A tryptophan, flanked by a leucine and a methionine, sits in a loop near the end of our target, a bacterial polymerase nucleotidyl transferase domain-containing protein. That loop, a helix and the start of the chain make up most of the site, and our binder is a nanobody. All the structures and binding effects I describe come from computation, so please don't take them for experimental results.

Here is the target: MDNPNLTKNQKAALQGYLGILQRNYQDKILQVVLFGSVARGECDQESDIDLLVVLKNGDRRLRDEISMASFDLILKYDVILSPMVMDRETYEWHKRYKDPLYNSIKKDGIDLWMKR

And here is the starting nanobody: QVQLVESGGGLVQTGGSLRLSCAASGRTSSIYTMGWFRQAPGKEREFVSSITWKLGLTFYANSVKGRFTISRDNAKNTVYLQMNSLKAEDTAVYYCAALSRPVYEELLVSDVDYWGQGTQVTVSS

This is the structural model for those sequences.
């Protein structure tokens, strides 16, 4: 089992964000997936922490809320935390189209979520 | 079922160090979080530290931050707690805990799916 090579600050930011998601949005979230270079273990301190956040049912305000929850953590820890927030229907489009996002998730994605 | 076996407890002087181990066996593929709680005589069982299985994200009670370090060896299904700068108030039975879901904050006793038998840590002056 491969573990990503995250710095102390990158781990702290990721921990904080996942904690916010779990405390405040658990019943709204279908899936959270780490992808990109961090998920592949090809990262350094300046690498983006790319997260896919798929909502069960989403509206624009909810998507914006969840995305914006990362901003204080980015500033606090001086990291690049990049949540890509979308609803289930939108992610199904990516899967159907088999675009680069879907392929990255399928190939290298690390599922961080357990539905309740 | 998951079985958890702790080891590494003992008697140590203030300022000393100990390393606890907890090996998981059985249906270990269902484990997403492991951690440590402790219970001092006459006190409630309290959270010490935890680590998530996939990314190794770590969480610590404030009373142990900077002194204790949790780590894991996924190949051995084992979690470790390195305890440095031990104090008398660290004296307790330490329990390994495992959960079948990831938790990205301090664990509660009610979150825990599996407990170990406990190992005694005694810190003397």
């Amino acid at each position: 089992m491969d573990n990503p090579n995250l710095t102390k600050n990158q781990k702290a930011a990721l921990q904080g964000y996942l904690g916010i998601l779990q405390r405040n949005y658990q019943d709204k979230i279908l899936q959270v997936v780490l992808f990109g270079s961090v998920a592949r273990g090809e990262c350094d301190q300046e690498s983006d922490i790319d997260l896919l956040v798929v909502l069960k049912n989403g509206d624009r305000r909810l998507r914006d809320e969840i995305s914006m929850a990362s901003f204080d953590l980015i500033l606090k820890y001086d990291v690049i935390l990049s949540p890509m927030v979308m609803d289930r229907e939108t992610y199904e489009w990516h899967k159907r189209y088999k675009d680069p996002l879907y392929n990255s998730i399928k190939k290298d994605g690390i599922d961080l979520w357990m539905k309740r | 079922q998951v079985q958890l076996v702790e080891s590494g407890g003992g008697l140590v002087q203030t300022g000393g160090s100990l390393r606890l181990s907890c090996a998981a066996s059985g249906r270990t593929s269902s484990i997403y979080t492991m951690g440590w709680f402790r219970q001092a005589p006459g006190k409630e069982r309290e959270f010490v530290s935890s680590i998530t299985w996939k990314l190794g994200l770590t969480f610590y009670a404030n009373s142990v931050k900077g002194r204790f370090t949790i780590s894991r060896d996924n190949a051995k299904n084992t979690v470790y707690l390195q305890m440095n700068s031990l104090k008398a108030e660290d004296t307790a039975v330490y329990y390994c805990a495992a959960l079948s879901r990831p938790v990205y904050e301090e664990l509660l006793v009610s979150d825990v799916d599996y407990w170990g038998q406990g190992t005694q840590v005694t810190v003397s002056s």

I number each chain sequentially, without an antibody scheme. In the binder's CDR2, L55 rests against target P4, L34, I110 and L112, K54 meets target I110 and D111, and L57 lies along target K11 and Q15. In CDR3, Y104 touches target L18 and hydrogen-bonds to the backbone of target L112, while E105 forms a salt bridge with target R23. Each trial makes substitutions in the best design so far, which I call the baseline.

We begin by changing the binder with W53L/G56A, and what follows is a predicted gain in binding. Both positions lie in CDR2, at the edge of the interface. Leucine only grazes target N3, as the tryptophan did, and alanine brushes N3 as well as target K11. Binder L55 actually loses target I110, so the contacts don't explain the gain. We carry both substitutions forward.

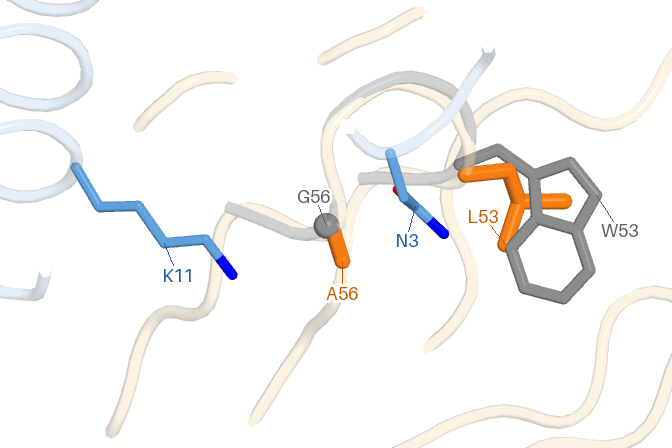
Here are W53L and G56A near target N3 and K11, with old side chains in gray, new ones in orange and target residues in blue. Here and below, any dashes link polar atoms that lie close in one sampled model; some don't hold up in repeat predictions, and the text doesn't count them.

Here is the call for Y32K/Y104F: predicted binding is down. In CDR1, lysine keeps the tyrosine's contact with target M114. Phenylalanine at 104 lies against target L18, Q22 and W113, but has no hydroxyl to offer the L112 backbone. That missing hydrogen bond is a plausible cause, though Y32K may contribute. The baseline stands.

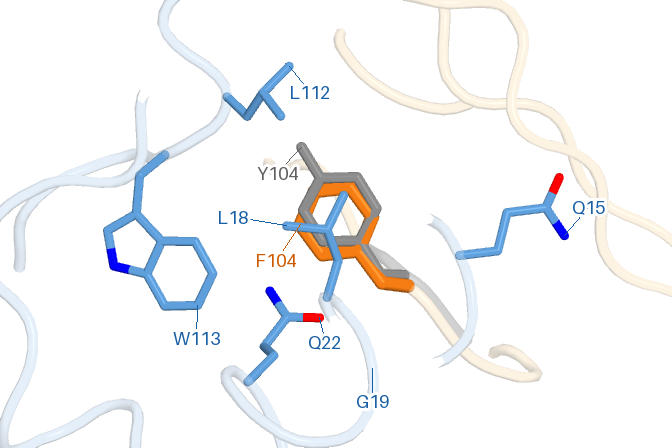
Y104F is shown among target L18, Q22, L112 and W113.

Once we consider V103T/Y104A, binding is expected to fall far below the baseline. Binder V103, in CDR3, only skims target Q22, whereas alanine at 104 removes both the ring that meets target L18 and the hydroxyl. The variant cannot be placed reliably on the target, so blaming the lost tyrosine is an inference. We keep neither.

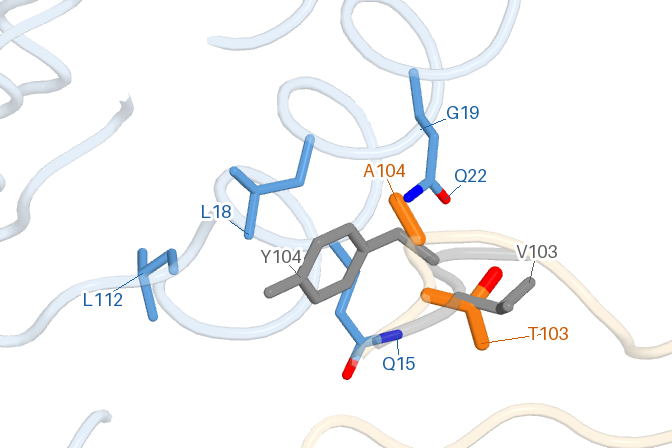
V103T/Y104A is laid onto the earlier pose, beside target L18, Q22 and L112.

The short version for L55D/S100D: likely much worse binding. No dependable pose emerges. In the baseline, L55 nestles among target P4, L34 and L112, while S100, in CDR3, hardly reaches target M114. Burying a carboxylate among nonpolar side chains is costly, so I suspect L55D, although the pair can't be separated. Both are dropped.

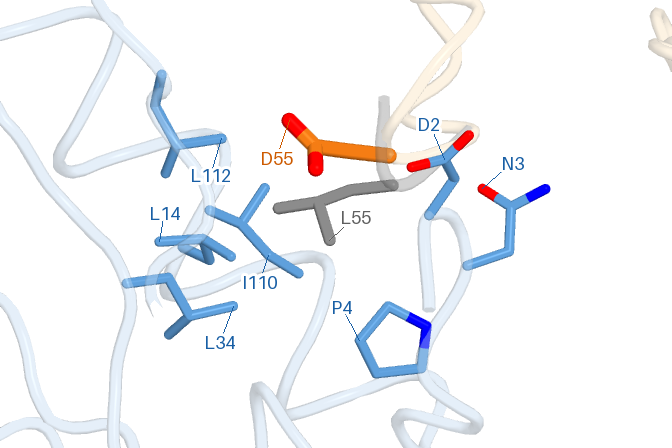
L55D is overlaid on the earlier pose, with target P4, L34 and L112 around it.

Now the binder is changed by S100E/P102F, and modelled binding improves. Proline at 102, in CDR3, leaned on target M114. Phenylalanine spreads across target L112, W113 and M114 and keeps the backbone hydrogen bond to target Q22. Glutamate at 100 finds no lasting partner. Covering that hydrophobic loop may outweigh what is lost, namely binder K54's bond to the target D111 backbone and binder R101's packing against M114. This pair joins the baseline.

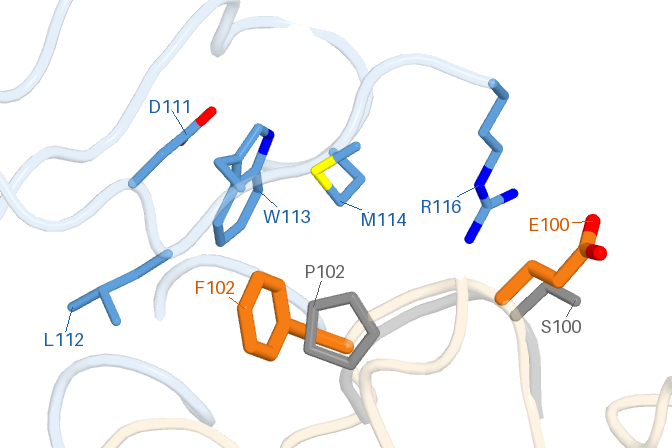
S100E and P102F appear with target L112, W113 and M114.

The call for L55I/A56L is that computed binding is about flat. Isoleucine meets the same target P4, L34 and L112 as leucine, as you might expect from a side chain of similar size and character. The new leucine at 56 reaches target N3, while binder K54 lets go of target I110. With no net benefit, the baseline stays.

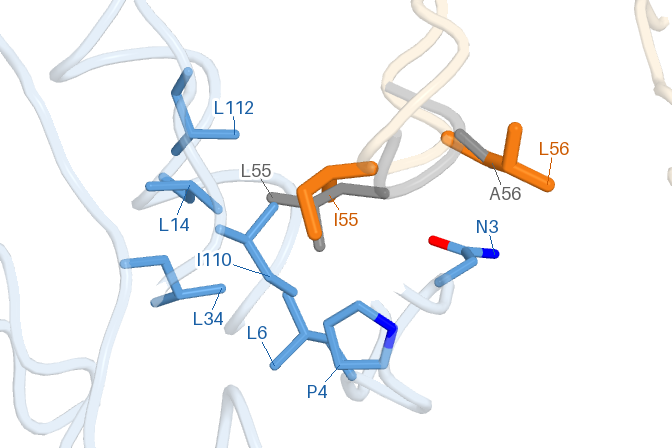
L55I and A56L are drawn with target N3, P4, L34 and L112.

With I51L/F102R, we expect binding to decrease relative to the baseline. Position 51, in CDR2, makes no persistent contact either way. Arginine at 102 keeps target L112 and adds a hydrogen bond to the target D111 backbone, but gives up W113 and M114. Although binder R101 regains M114, this loop seems to prefer an aromatic ring. I can't exclude an effect of I51L within the nanobody, and we take neither.

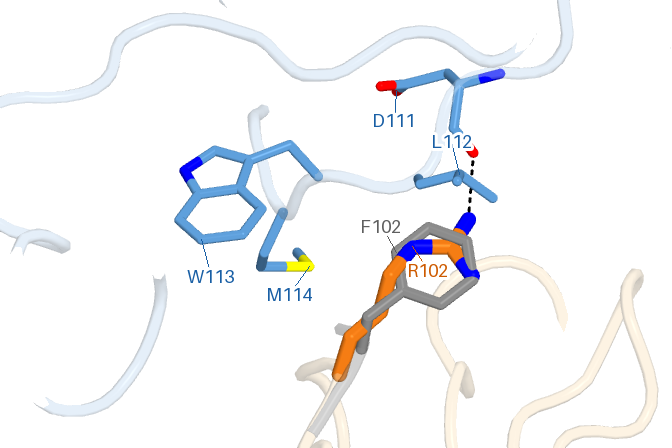
F102R is seen beside target D111, L112, W113 and M114.

In short, for F59Y/E106G: likely much better binding. Tyrosine at 59, in CDR2, touches target Q15 less than phenylalanine did, and position 106, in CDR3, has no stable contact before or after. The gains are elsewhere: the binder's L55 backbone and framework N74 hydrogen-bond to target N3, and binder L57 picks up target L14. Perhaps glycine lets the loops settle differently, but the local contacts offer no explanation, and neither substitution can claim the credit alone. Both enter the baseline.

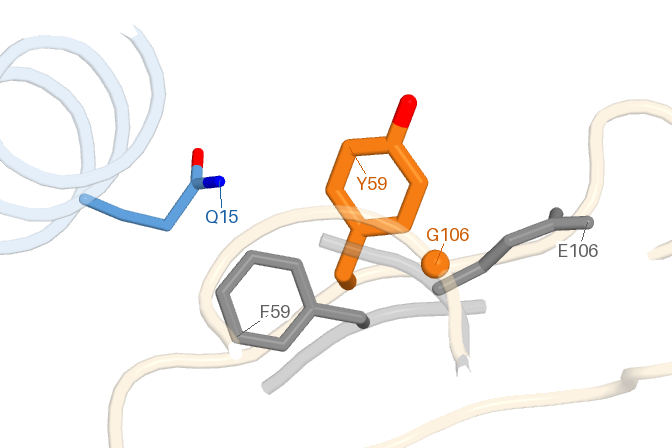
F59Y and E106G are shown with target Q15.

Next we change the binder by L53V/Y104W, and a large predicted impairment follows. Position 53 stays peripheral. Tryptophan still bonds to the target L112 backbone and packs against target L18, G19, Q22 and M114, but the whole pose moves. Binder Y32 loses M114, and binder L55 loses L112 and its bond to target N3. My reading is that the larger ring fits only at the expense of other contacts, though L53V may share the blame. We keep the baseline.

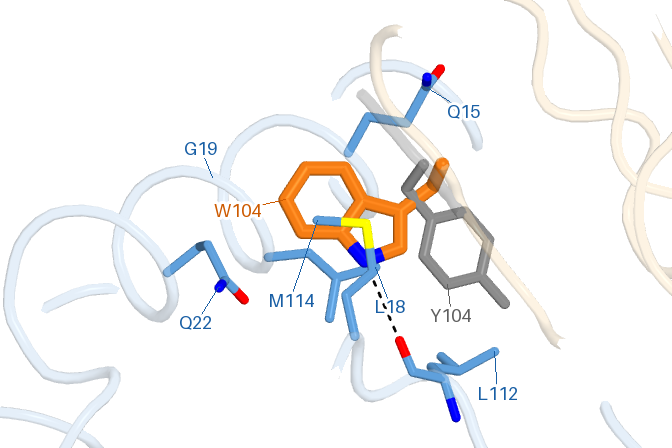
Y104W appears among target L18, Q22, L112 and M114, with the old binder laid onto the new pose.

Here is the call for V103L/E105R: modelled binding is sharply down. In the baseline, E105 lies against target G19 and pairs with target R23. Arginine would replace that attraction with two neighbouring positive charges. That is a reasonable explanation, but the variant has no trustworthy pose, and V103L may matter too. Neither is retained.

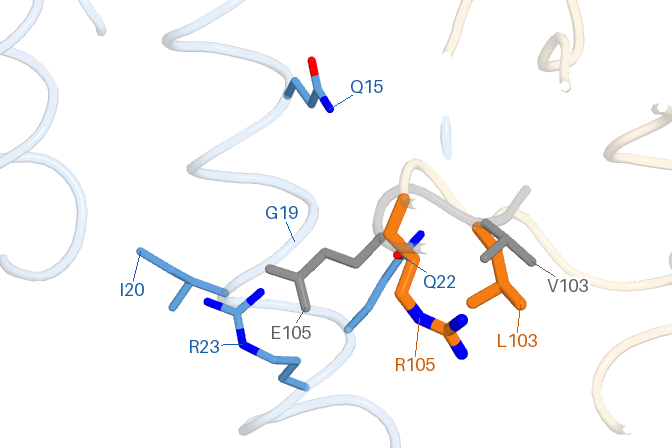
V103L and E105R are drawn near target G19, Q22 and R23.

Once L55Y/Y104R is considered, binding is expected to drop steeply from the baseline. The binder's placement is uncertain, so we have only the old contacts to reason from. Tyrosine may crowd the space among target P4, L34 and L112, while arginine puts a charge where a ring met target L18. Either could hurt, and we discard both.

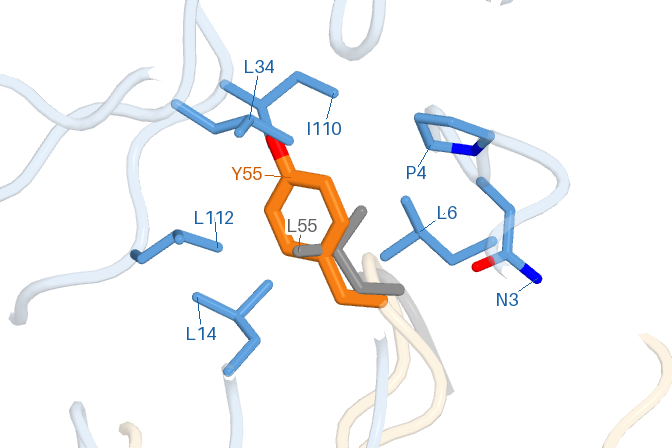
L55Y is superimposed on the earlier pose, among target P4, L34 and L112.

The short version for L53V/Y104A: probably far weaker binding in the model. Valine just brushes target N3. Alanine still touches target L18 and keeps a backbone bond to target Q15, but the bonds to target Q22 and L112 disappear. Binder F102 also trades target W113 for L18, and binder L57 loses target L14. This suggests that the tyrosine helps position its neighbours, though L53V again complicates the reading. The baseline holds.

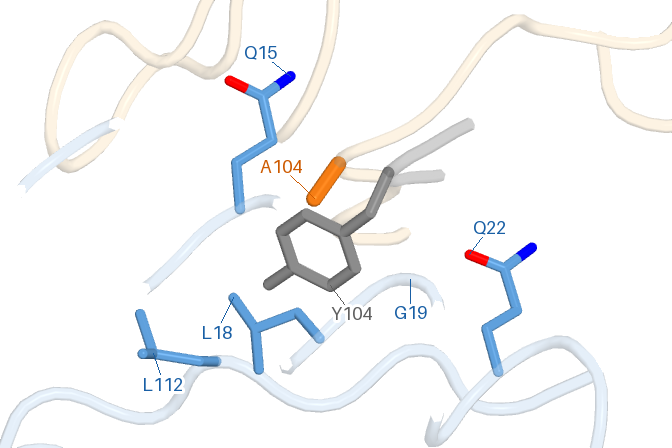
Y104A is shown with target Q15, L18, Q22 and L112.

The binder is now changed by F102K/Y104F, and what follows is a large loss in predicted binding. Lysine removes the ring that covered target D111, L112 and W113, and phenylalanine removes the hydroxyl that reached the L112 backbone. Both could loosen the hold on the same target loop, but there is no reliable pose to check. We pass over this pair.

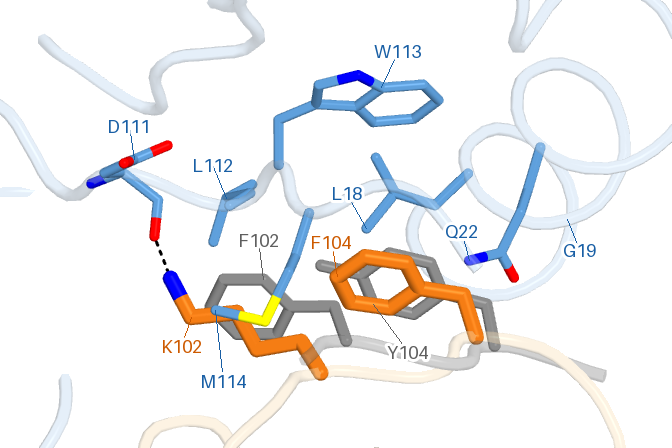
F102K and Y104F appear beside target L18, Q22, L112 and W113.

For L57F/Y104F, the call is that computed binding is far down. Phenylalanine at 57 keeps target K11, L14 and Q15 and adds L18. At 104, the ring packs against target L18, L112 and W113, but the hydrogen bonds to L112 and Q15 are gone, and binder E105 slips off target G19. Extra packing apparently doesn't replace those bonds, or the bulkier residue at 57 carries its own cost. The baseline is unchanged.

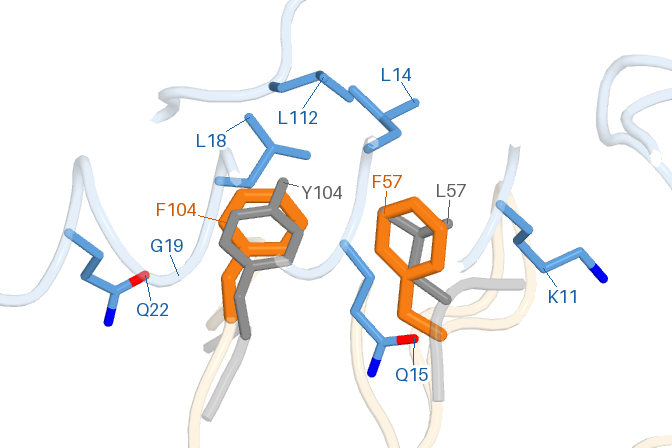
L57F and Y104F are seen with target K11, L14, Q15, L18 and L112.

Turning to A56L/V103T, we expect binding to decrease greatly against the baseline. The old contacts don't explain this: A56 only grazes target N3 and K11, and V103 only grazes target Q22. Yet no convincing pose is found. A56L was tolerated earlier, in a different background, which casts some suspicion on V103T, perhaps through the shape of CDR3. We adopt neither.

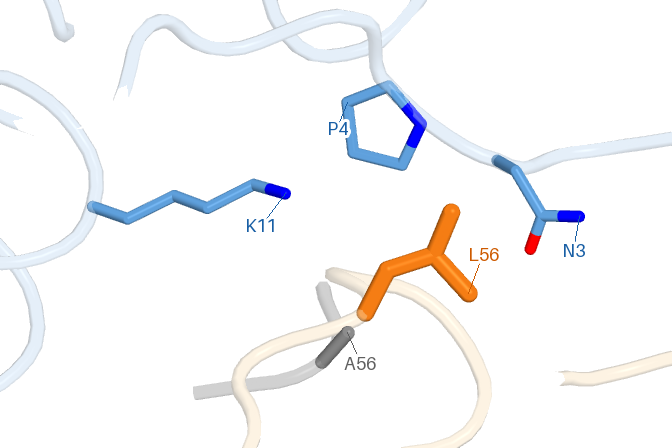
A56L is drawn beside target N3, P4 and K11.

Briefly, for L55I/R101Q: likely no real change in predicted binding. Isoleucine keeps target L34 and L112 and exchanges P4 for I110, while target N3 loses its bonds to the binder's position 55 backbone and N74. Glutamine at 101, like arginine, scarcely reaches target M114. Isoleucine again seems acceptable here, but the baseline remains.

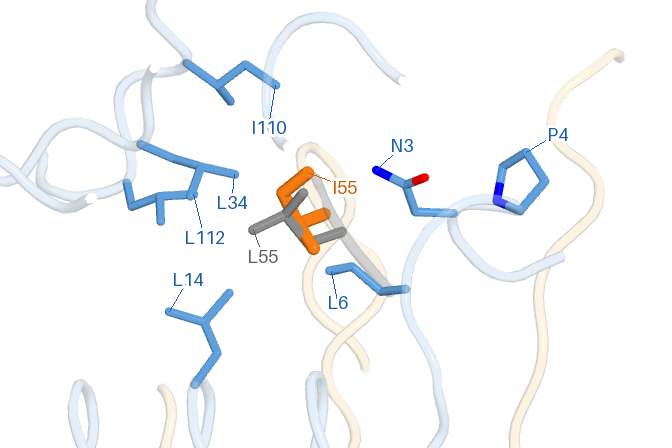
L55I is shown among target P4, L34, I110 and L112.

The best design overall therefore carries W53L/G56A/F59Y/S100E/P102F/E106G. It is predicted to bind far better than the start, and its interface is modelled with confidence.

Here is its sequence: QVQLVESGGGLVQTGGSLRLSCAASGRTSSIYTMGWFRQAPGKEREFVSSITLKLALTYYANSVKGRFTISRDNAKNTVYLQMNSLKAEDTAVYYCAALERFVYEGLLVSDVDYWGQGTQVTVSS

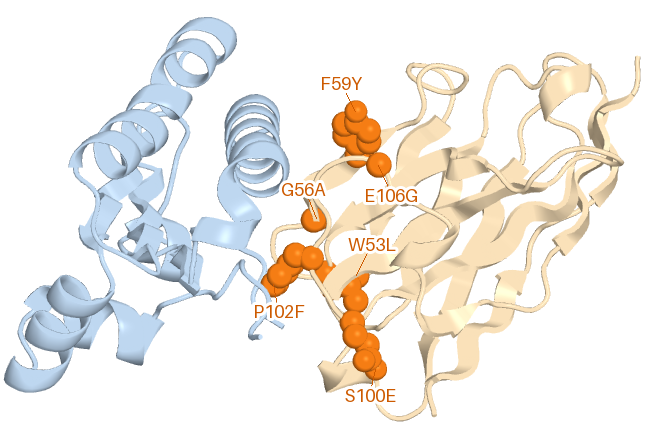
The whole final complex has the target in pale blue, the binder in pale orange and the side chains that differ from the start as orange spheres.

So what does this target want? Since the substitutions came in pairs, any single-position rule is an inference. The predictions favor tyrosine at binder position 104, with a ring for target L18 and a hydroxyl for the target L112 backbone. Every variant replacing it fared worse. They favor an aromatic ring at 102, against target L112 and W113, and glutamate at 105, opposite target R23. In CDR2, they favor leucine or isoleucine at 55, against target L34 and L112, and leucine at 57, along the helix. Binder Y32, K54 and N74 complete the rim, and the W53L/G56A and F59Y/E106G pairs are worth keeping despite making little direct contact.

What the predictions discourage is positive charge at binder positions 102, 104 or 105, and a charged or bulky aromatic side chain at 55. They also counsel leaving binder V103 alone: it hardly touches the target, yet every variant that changed it lost a dependable pose.